# Nanobody substitutions against a Sphingomonas piscis protein

The target was the C-type lysozyme inhibitor domain-containing protein from Sphingomonas piscis.

Target sequence: MKSSPWAIGLVALTMCLAGCDLYFSNLQIVNKADSRVVGLTISDGRKTWKLRDLDRGERVTFSGHLSGEGGPNISWTWRGRRFSEDGCYYTSGSPAKGTITIAGEKLRYRCQ

Starting nanobody (VHH), numbered sequentially along the chain: EVQLVESGGGLVQAGGSLRLSCVASGITLGDDFLAWYRQPPGNERDWVATIDDDDTYYADSVKGRFTVSRDNAKNTLYLQMNSLEPEDTATYYCWDYDNDIWGQGTLVTVSS

Predicted starting complex, target first:
Amino acid sequence: MKSSPWAIGLVALTMCLAGCDLYFSNLQIVNKADSRVVGLTISDGRKTWKLRDLDRGERVTFSGHLSGEGGPNISWTWRGRRFSEDGCYYTSGSPAKGTITIAGEKLRYRCQ
Amino acid sequence: EVQLVESGGGLVQAGGSLRLSCVASGITLGDDFLAWYRQPPGNERDWVATIDDDDTYYADSVKGRFTVSRDNAKNTLYLQMNSLEPEDTATYYCWDYDNDIWGQGTLVTVSS
Repeated sequence: MKSSPWAIGLVALTMCLAGCDLYFSNLQIVNKADSRVVGLTISDGRKTWKLRDLDRGERVTFSGHLSGEGGPNISWTWRGRRFSEDGCYYTSGSPAKGTITIAGEKLRYRCQ
Repeated sequence: EVQLVESGGGLVQAGGSLRLSCVASGITLGDDFLAWYRQPPGNERDWVATIDDDDTYYADSVKGRFTVSRDNAKNTLYLQMNSLEPEDTATYYCWDYDNDIWGQGTLVTVSS
């Protein structure tokens, strides 16, 4: 049995601390559409977080642990229509960080 | 004194092309977050396209037919509209989000 102890040690250190920023994704979402956005959510497919509504120019920060791998699904309602797109890419060892701008029915991503 | 002025609208047959211009005075467009919106007769204003730095985004209804661009030497935002359809009939407005300034609009009428 030959497991790589260095990989186990690194992963264990990054995953075991309460309040560890290395595990938490941090995404700022800014409304740059011409009107209010409602029903703003972010999801990793297992859990959905409901964020506050955003008037034009307002922002909200998501901070949390995203499970799995991919881009979190971001959904919003603008002018009575529902839209969704995936956000900044993450893995268990590389959380999503960056700014997401709502430009109406599309998102703009500035990922770190 | 600060204003955005749209031009280039008019009557065009379906399948035709128009290029809209939005000239800024009293401000520099630079790398501002700029957008085109349109208001069809009797309907609410709707998003068409955004340019933010060098990134461009389009509503699904115009993607592949319209191109947004800017020329900083002329302090001008453009919308090239190809393969026009009657559903593209609207008053087109440019918007500088950073300065929160709208143009007065230019009417585009697409006849069948």

All structures were modeled, so every effect on binding is a prediction rather than a measurement.

## W95->F

The binder bearing W95->F was predicted to engage the target less tightly than the starting design did. In CDR3, W95 had rested against target A33, D34 and R56. The variant could not be placed reliably, but a ring smaller than the indole may have covered too little of that loop surface. The starting sequence remained the working design.

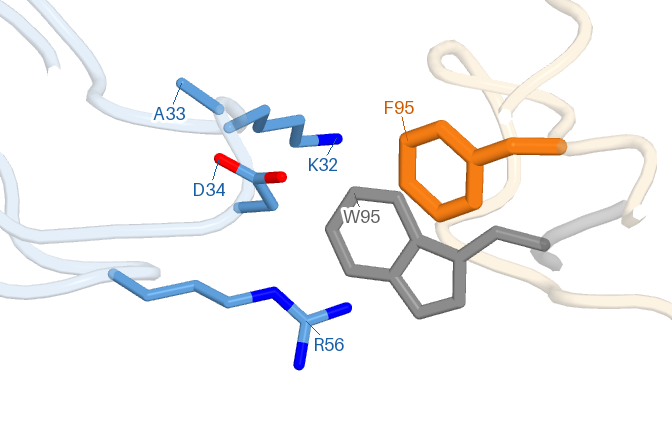
W95->F beside target K32, A33, D34 and R56, with the old side chain gray, the new one orange and target residues blue. Throughout, dashed lines are the polar contacts of just the one model drawn; the discussion ignores those that don't recur across predictions.

## F33->E, T50->K and D52->W

The variant combining F33->E, T50->K and D52->W bound worse in the model and was dropped. F33 in CDR1 had lain against target K32 and T101. In CDR2, T50 had grazed target A103, and D52 had formed a salt bridge with target R108. No dependable binding mode emerged, and the cost could not be assigned to any one substitution.

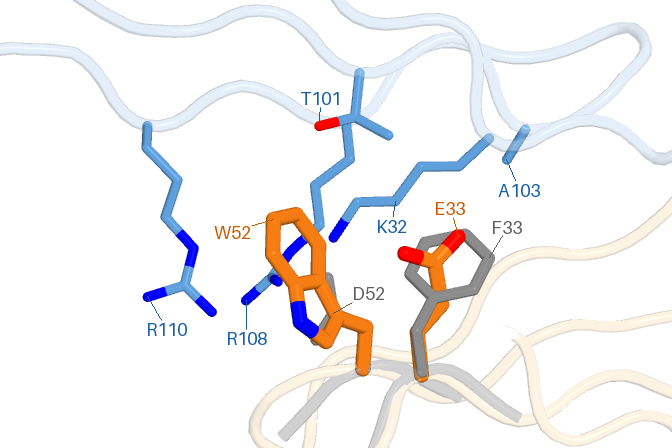
D52->W and F33->E, overlaid on the earlier pose, with target K32, T101, A103, R108 and R110.

## A59->H

With the working design as the baseline, A59->H lowered predicted affinity and was not kept. A59 in CDR2 had made only glancing contact with target E105. Histidine may have been too bulky there, but the variant's placement was uncertain and the contacts did not establish a cause.

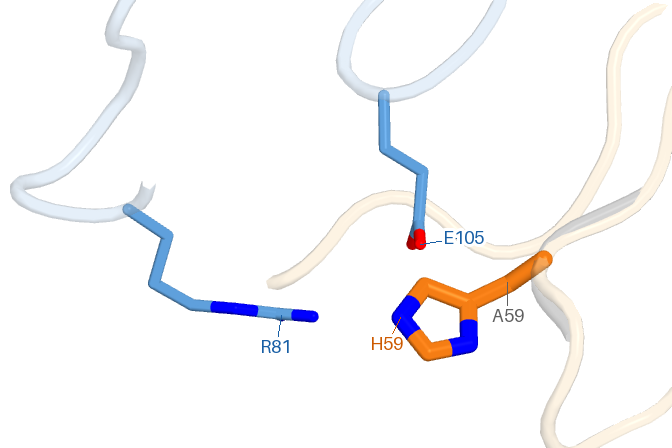
A59->H, overlaid on the earlier pose, with target R81 and E105.

## D55->V

The binder bearing D55->V was predicted to engage the target more tightly than the working design did. D55 in CDR2 had only brushed target R108 and R110, despite its complementary charge. Valine settled against R108, plausibly using the hydrocarbon part of the arginine side chain. Nearby, binder D52 gained a salt bridge to target R110 and binder Y57 gained contact with target L107, so some of the benefit may have been indirect. This variant became the working design.

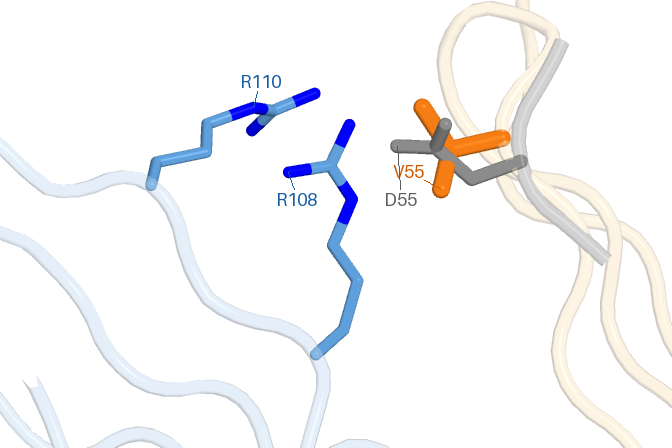
D55->V with target R108 and R110.

## D53->E, Y58->E and Y97->F

The variant carrying D53->E, Y58->E and Y97->F was computed to bind better. In CDR2, D53 had paired with target R110, and the longer glutamate reached both R108 and R110. Binder position 58 stayed at the fringe of target K106. In CDR3, F97 kept the tyrosine's contact with target K32 and added target G57. Binder D52 lost a backbone hydrogen bond to target R108. This comparison did not separate the three substitutions, and all entered the working design.

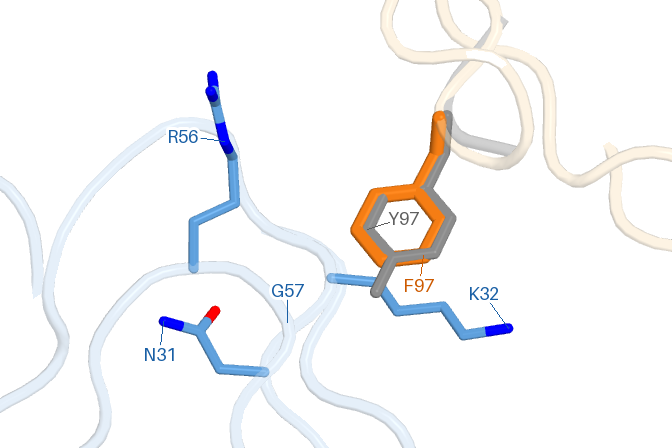
Y97->F with target N31, K32, R56 and G57.

## E53->G

Relative to the working design, E53->G sharply lowered predicted affinity and was discarded. Glycine removed the carboxylate that had paired with target R108 and R110, and the complex no longer had a well-defined arrangement. Losing negative charge beside these arginines, making CDR2 more flexible, or both could have been responsible.

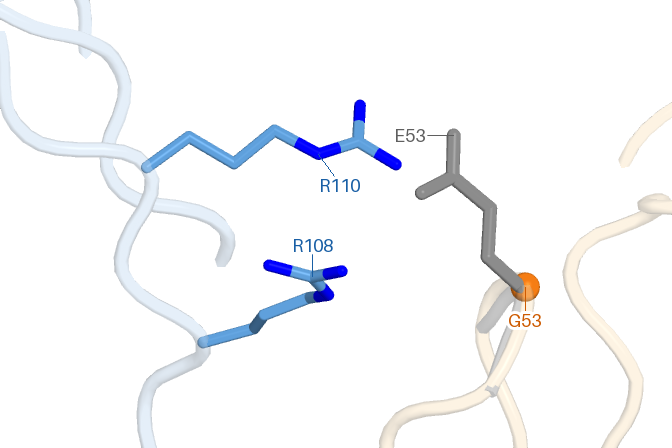
E53->G, overlaid on the earlier pose, with target R108 and R110.

## F33->I

The binder bearing F33->I was predicted to engage the target far less tightly than the working design did. Binder F33 had covered target K32, T101 and A103, whereas the variant had no reliable placement. Isoleucine is also hydrophobic, which suggested that the reach or flat shape of the phenyl ring mattered. F33 was retained.

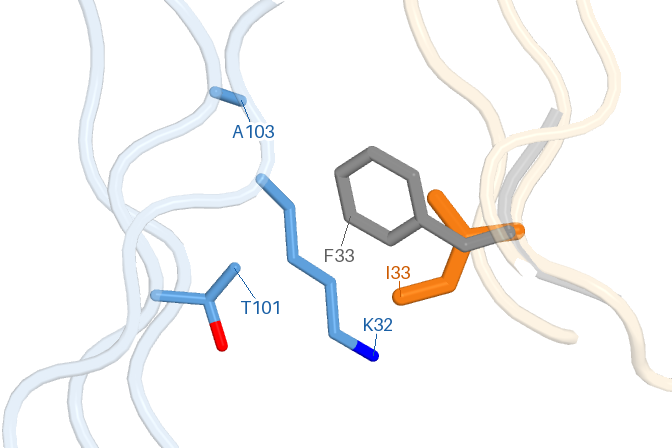
F33->I, overlaid on the earlier pose, with target K32, T101 and A103.

## F33->M, V55->L and F97->I

The variant with F33->M, V55->L and F97->I bound much worse in the model and was set aside. It replaced both binder rings that had met target K32 and enlarged the side chain against target R108. Its new contacts could not be trusted. Keeping these positions hydrophobic was apparently insufficient, although the individual effects remained unknown.

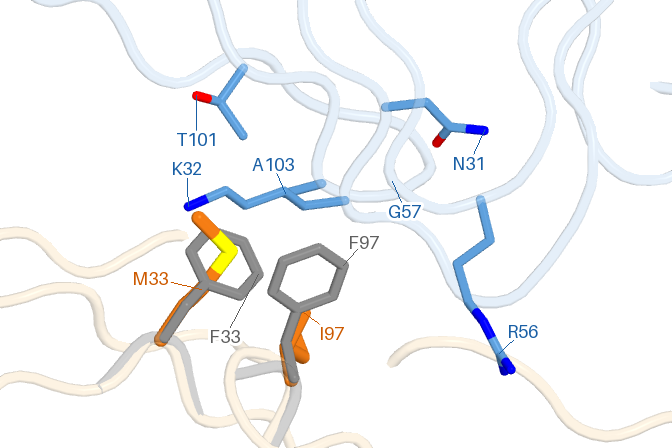
F33->M and F97->I, overlaid on the earlier pose, with target residues including K32, G57, T101 and A103.

## F97->L

Against the working design, F97->L greatly reduced predicted affinity. The binder's F97 ring had sat against target K32 and G57, and no convincing complex formed with leucine. A flat ring can lie along a lysine chain or the exposed backbone of a glycine, and a branched side chain may have fitted that surface poorly. F97 stayed.

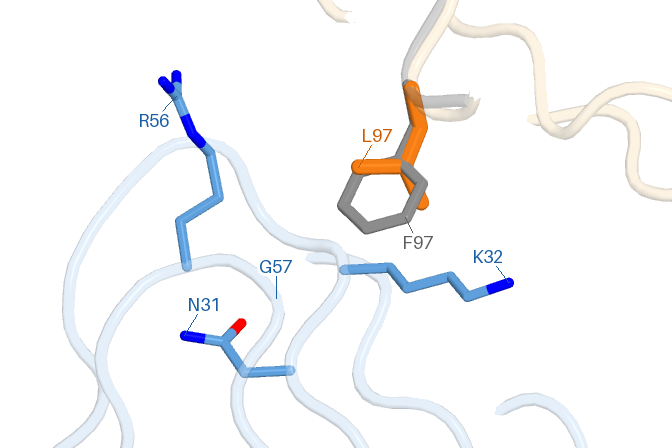
F97->L, overlaid on the earlier pose, with target N31, K32, R56 and G57.

## T50->F, A59->L and W95->Y

The binder bearing T50->F, A59->L and W95->Y was expected to engage the target far less tightly than the working design did. Binder T50 and A59 had lightly touched target A103 and E105, respectively, while binder W95 had covered target A33, D34 and R56. Crowding in CDR2 and reduced coverage in CDR3 were both plausible, but the variant's orientation was unresolved. None of the substitutions was kept.

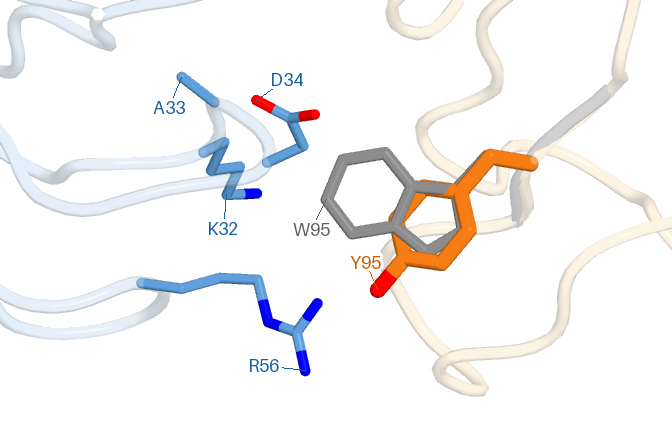
W95->Y, overlaid on the earlier pose, with target K32, A33, D34 and R56.

## F33->N

The F33->N variant was predicted to bind worse and was not adopted. Asparagine still met target K32 but gave up the ring's contacts with target T101 and A103. Binder W47 also lost its hydrogen bond to the A103 backbone, and binder Y57 traded target L107 for A103. The phenyl ring therefore seemed to support neighboring interactions as well as making its own.

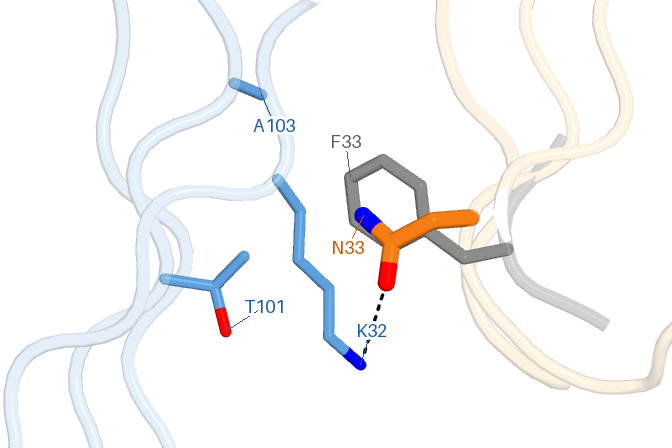
F33->N with target K32, T101 and A103.

## F33->W, F97->Y and D98->W

With the working design as the baseline, F33->W, F97->Y and D98->W together lowered computed affinity by a wide margin. Binder F33 had contacted target K32, T101 and A103, and binder F97 had contacted target K32 and G57. D98 in CDR3 had had no consistent partner. The added bulk may have disrupted the fit around K32, but there was no reliable structure to confirm this. The working design was unchanged.

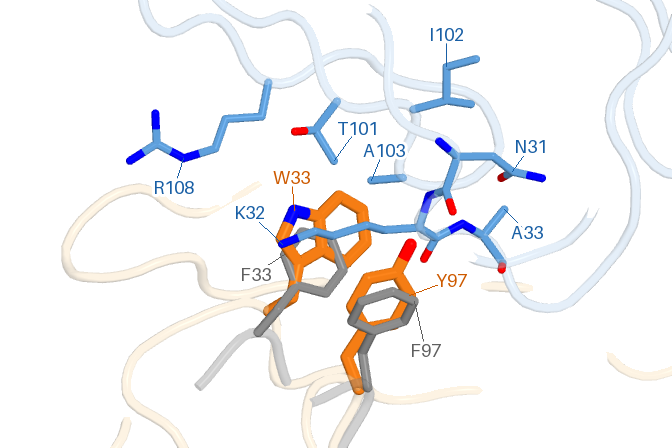
F97->Y and F33->W, overlaid on the earlier pose, with target residues including N31, K32, T101 and A103.

## E53->D

The binder bearing E53->D was predicted to engage the target about as tightly as the working design did, and E53 was kept. Its salt bridges to target R108 and R110 gave way to a marginal contact between aspartate and R110. Meanwhile, binder D60 no longer sat close to the like-charged target E105, which may have offset the loss.

Either acid thus appeared acceptable at binder position 53, where glycine had not been. The reversion also suggested that the earlier joint gain owed more to Y58->E, Y97->F or both than to D53->E.

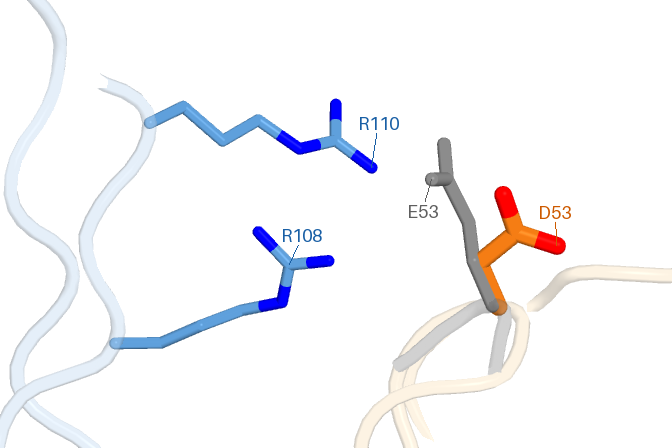
E53->D with target R108 and R110.

## D52->N

The D52->N variant bound far worse in the model and was rejected. Binder D52 had pressed against target R108 and formed salt bridges with R108 and R110. With asparagine, the binder found no well-supported position. Because the amide is nearly the same size but neutral, the result pointed to a need for negative charge here.

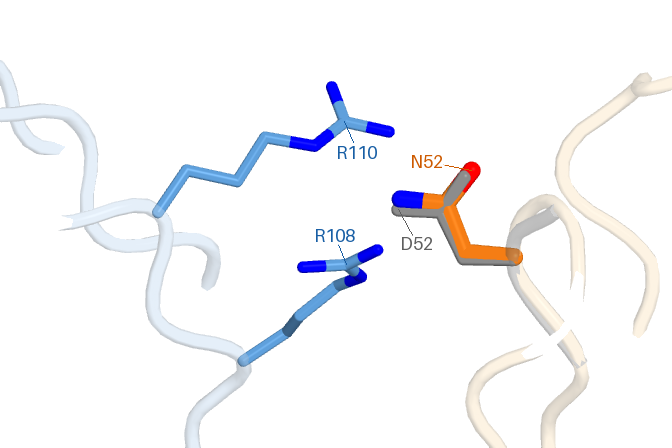
D52->N, overlaid on the earlier pose, with target R108 and R110.

## D100->E

Compared with the working design, D100->E lowered predicted affinity steeply. D100 in CDR3 had formed a salt bridge with target R56, and the variant's contacts could not be assigned reliably. Since the charge was preserved, the extra methylene may have misplaced the carboxylate or disturbed the loop. Unlike at binder position 53, the acids were not interchangeable, and D100 stayed.

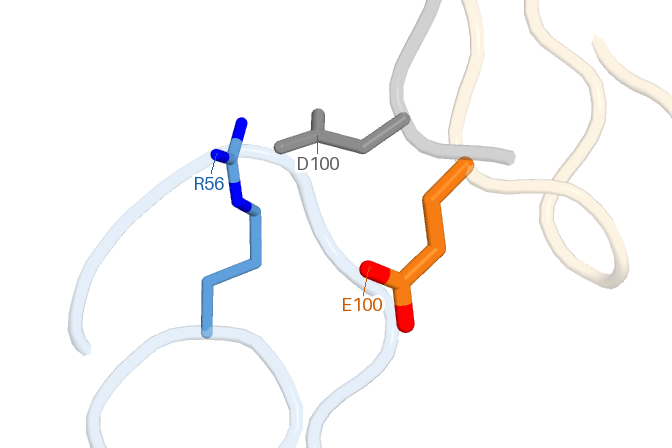
D100->E, overlaid on the earlier pose, with target R56.

## Y57->L

The binder bearing Y57->L was predicted to engage the target far more tightly than the working design did. Y57 in CDR2 had leaned on target L107 and R108. Leucine kept those contacts and added target K106 on the same strand. The compact aliphatic side chain may have fitted the nonpolar parts of this stretch more closely than the rigid phenol ring had. The substitution joined the working design.

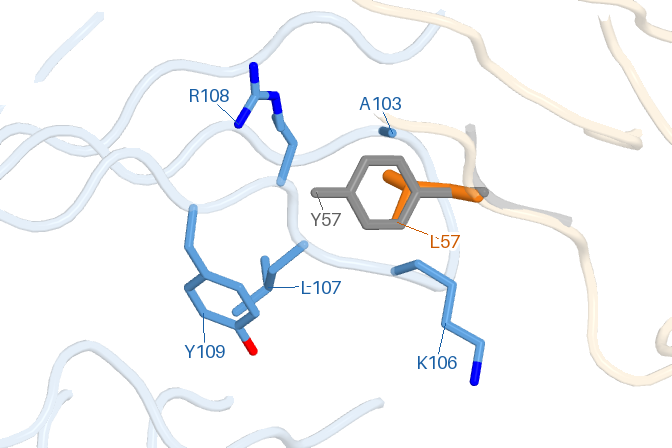
Y57->L with target A103, K106, L107, R108 and Y109.

## F97->M

The F97->M variant was computed to bind worse, so F97 was retained. Methionine held on to target K32 but lost target G57, and a new salt bridge from binder D98 to K32 evidently did not compensate. Together with the leucine result, this suggested a preference for an aromatic ring at binder position 97.

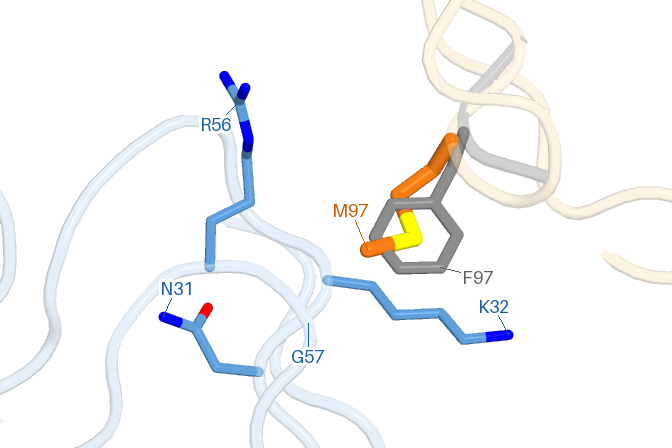
F97->M with target N31, K32, R56 and G57.

## The design with D53->E, D55->V, Y57->L, Y58->E and Y97->F

The best design overall carried D53->E, D55->V, Y57->L, Y58->E and Y97->F. It was predicted to bind far better than the starting nanobody, and its interface was modeled with confidence.

Final sequence: EVQLVESGGGLVQAGGSLRLSCVASGITLGDDFLAWYRQPPGNERDWVATIDEDVTLEADSVKGRFTVSRDNAKNTLYLQMNSLEPEDTATYYCWDFDNDIWGQGTLVTVSS

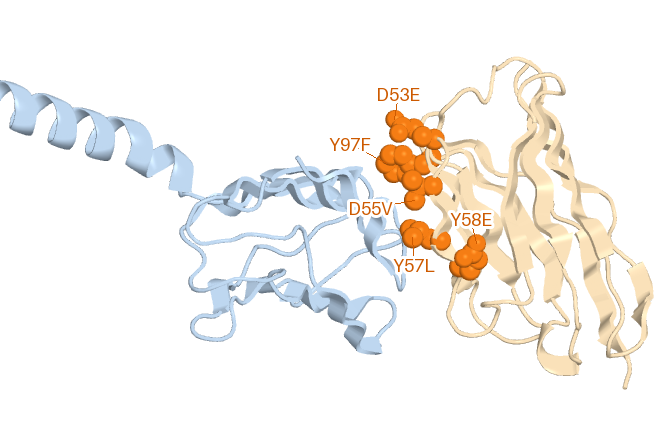
The whole final complex, with the target pale blue, the binder pale orange and the side chains that differ from the start as orange spheres.

## What the predictions favored

Along the target's basic K106 to R110 stretch, the predictions favored a CDR2 that combined acids with compact hydrophobic side chains. Binder position 52 did best as aspartate, and position 53 accepted either acid. Valine at 55 and leucine at 57 each improved predicted binding, suggesting that even a positively charged patch offered useful nonpolar surface.

Around target K32 to D34 and R56 to G57, the preferred binder residues were the aromatics F33, W95 and F97, with the short acid D100 paired to target R56.

The binder framework also carried part of the interface. Y37, R45 and W102 met target D34, while binder E44 paired with target R79 and binder D60 with target K106. Binder W47 lay against target W78, A103, E105 and K106. These framework positions were never varied, so their preferences remained untested.

The predictions argued against neutralizing binder D52, placing glycine at 53, lengthening D100, putting histidine at 59, shrinking W95, or replacing F33 or F97 with nonaromatic side chains. Even conservative substitutions were often costly in the models, so shape and reach appeared to matter alongside charge and hydrophobicity.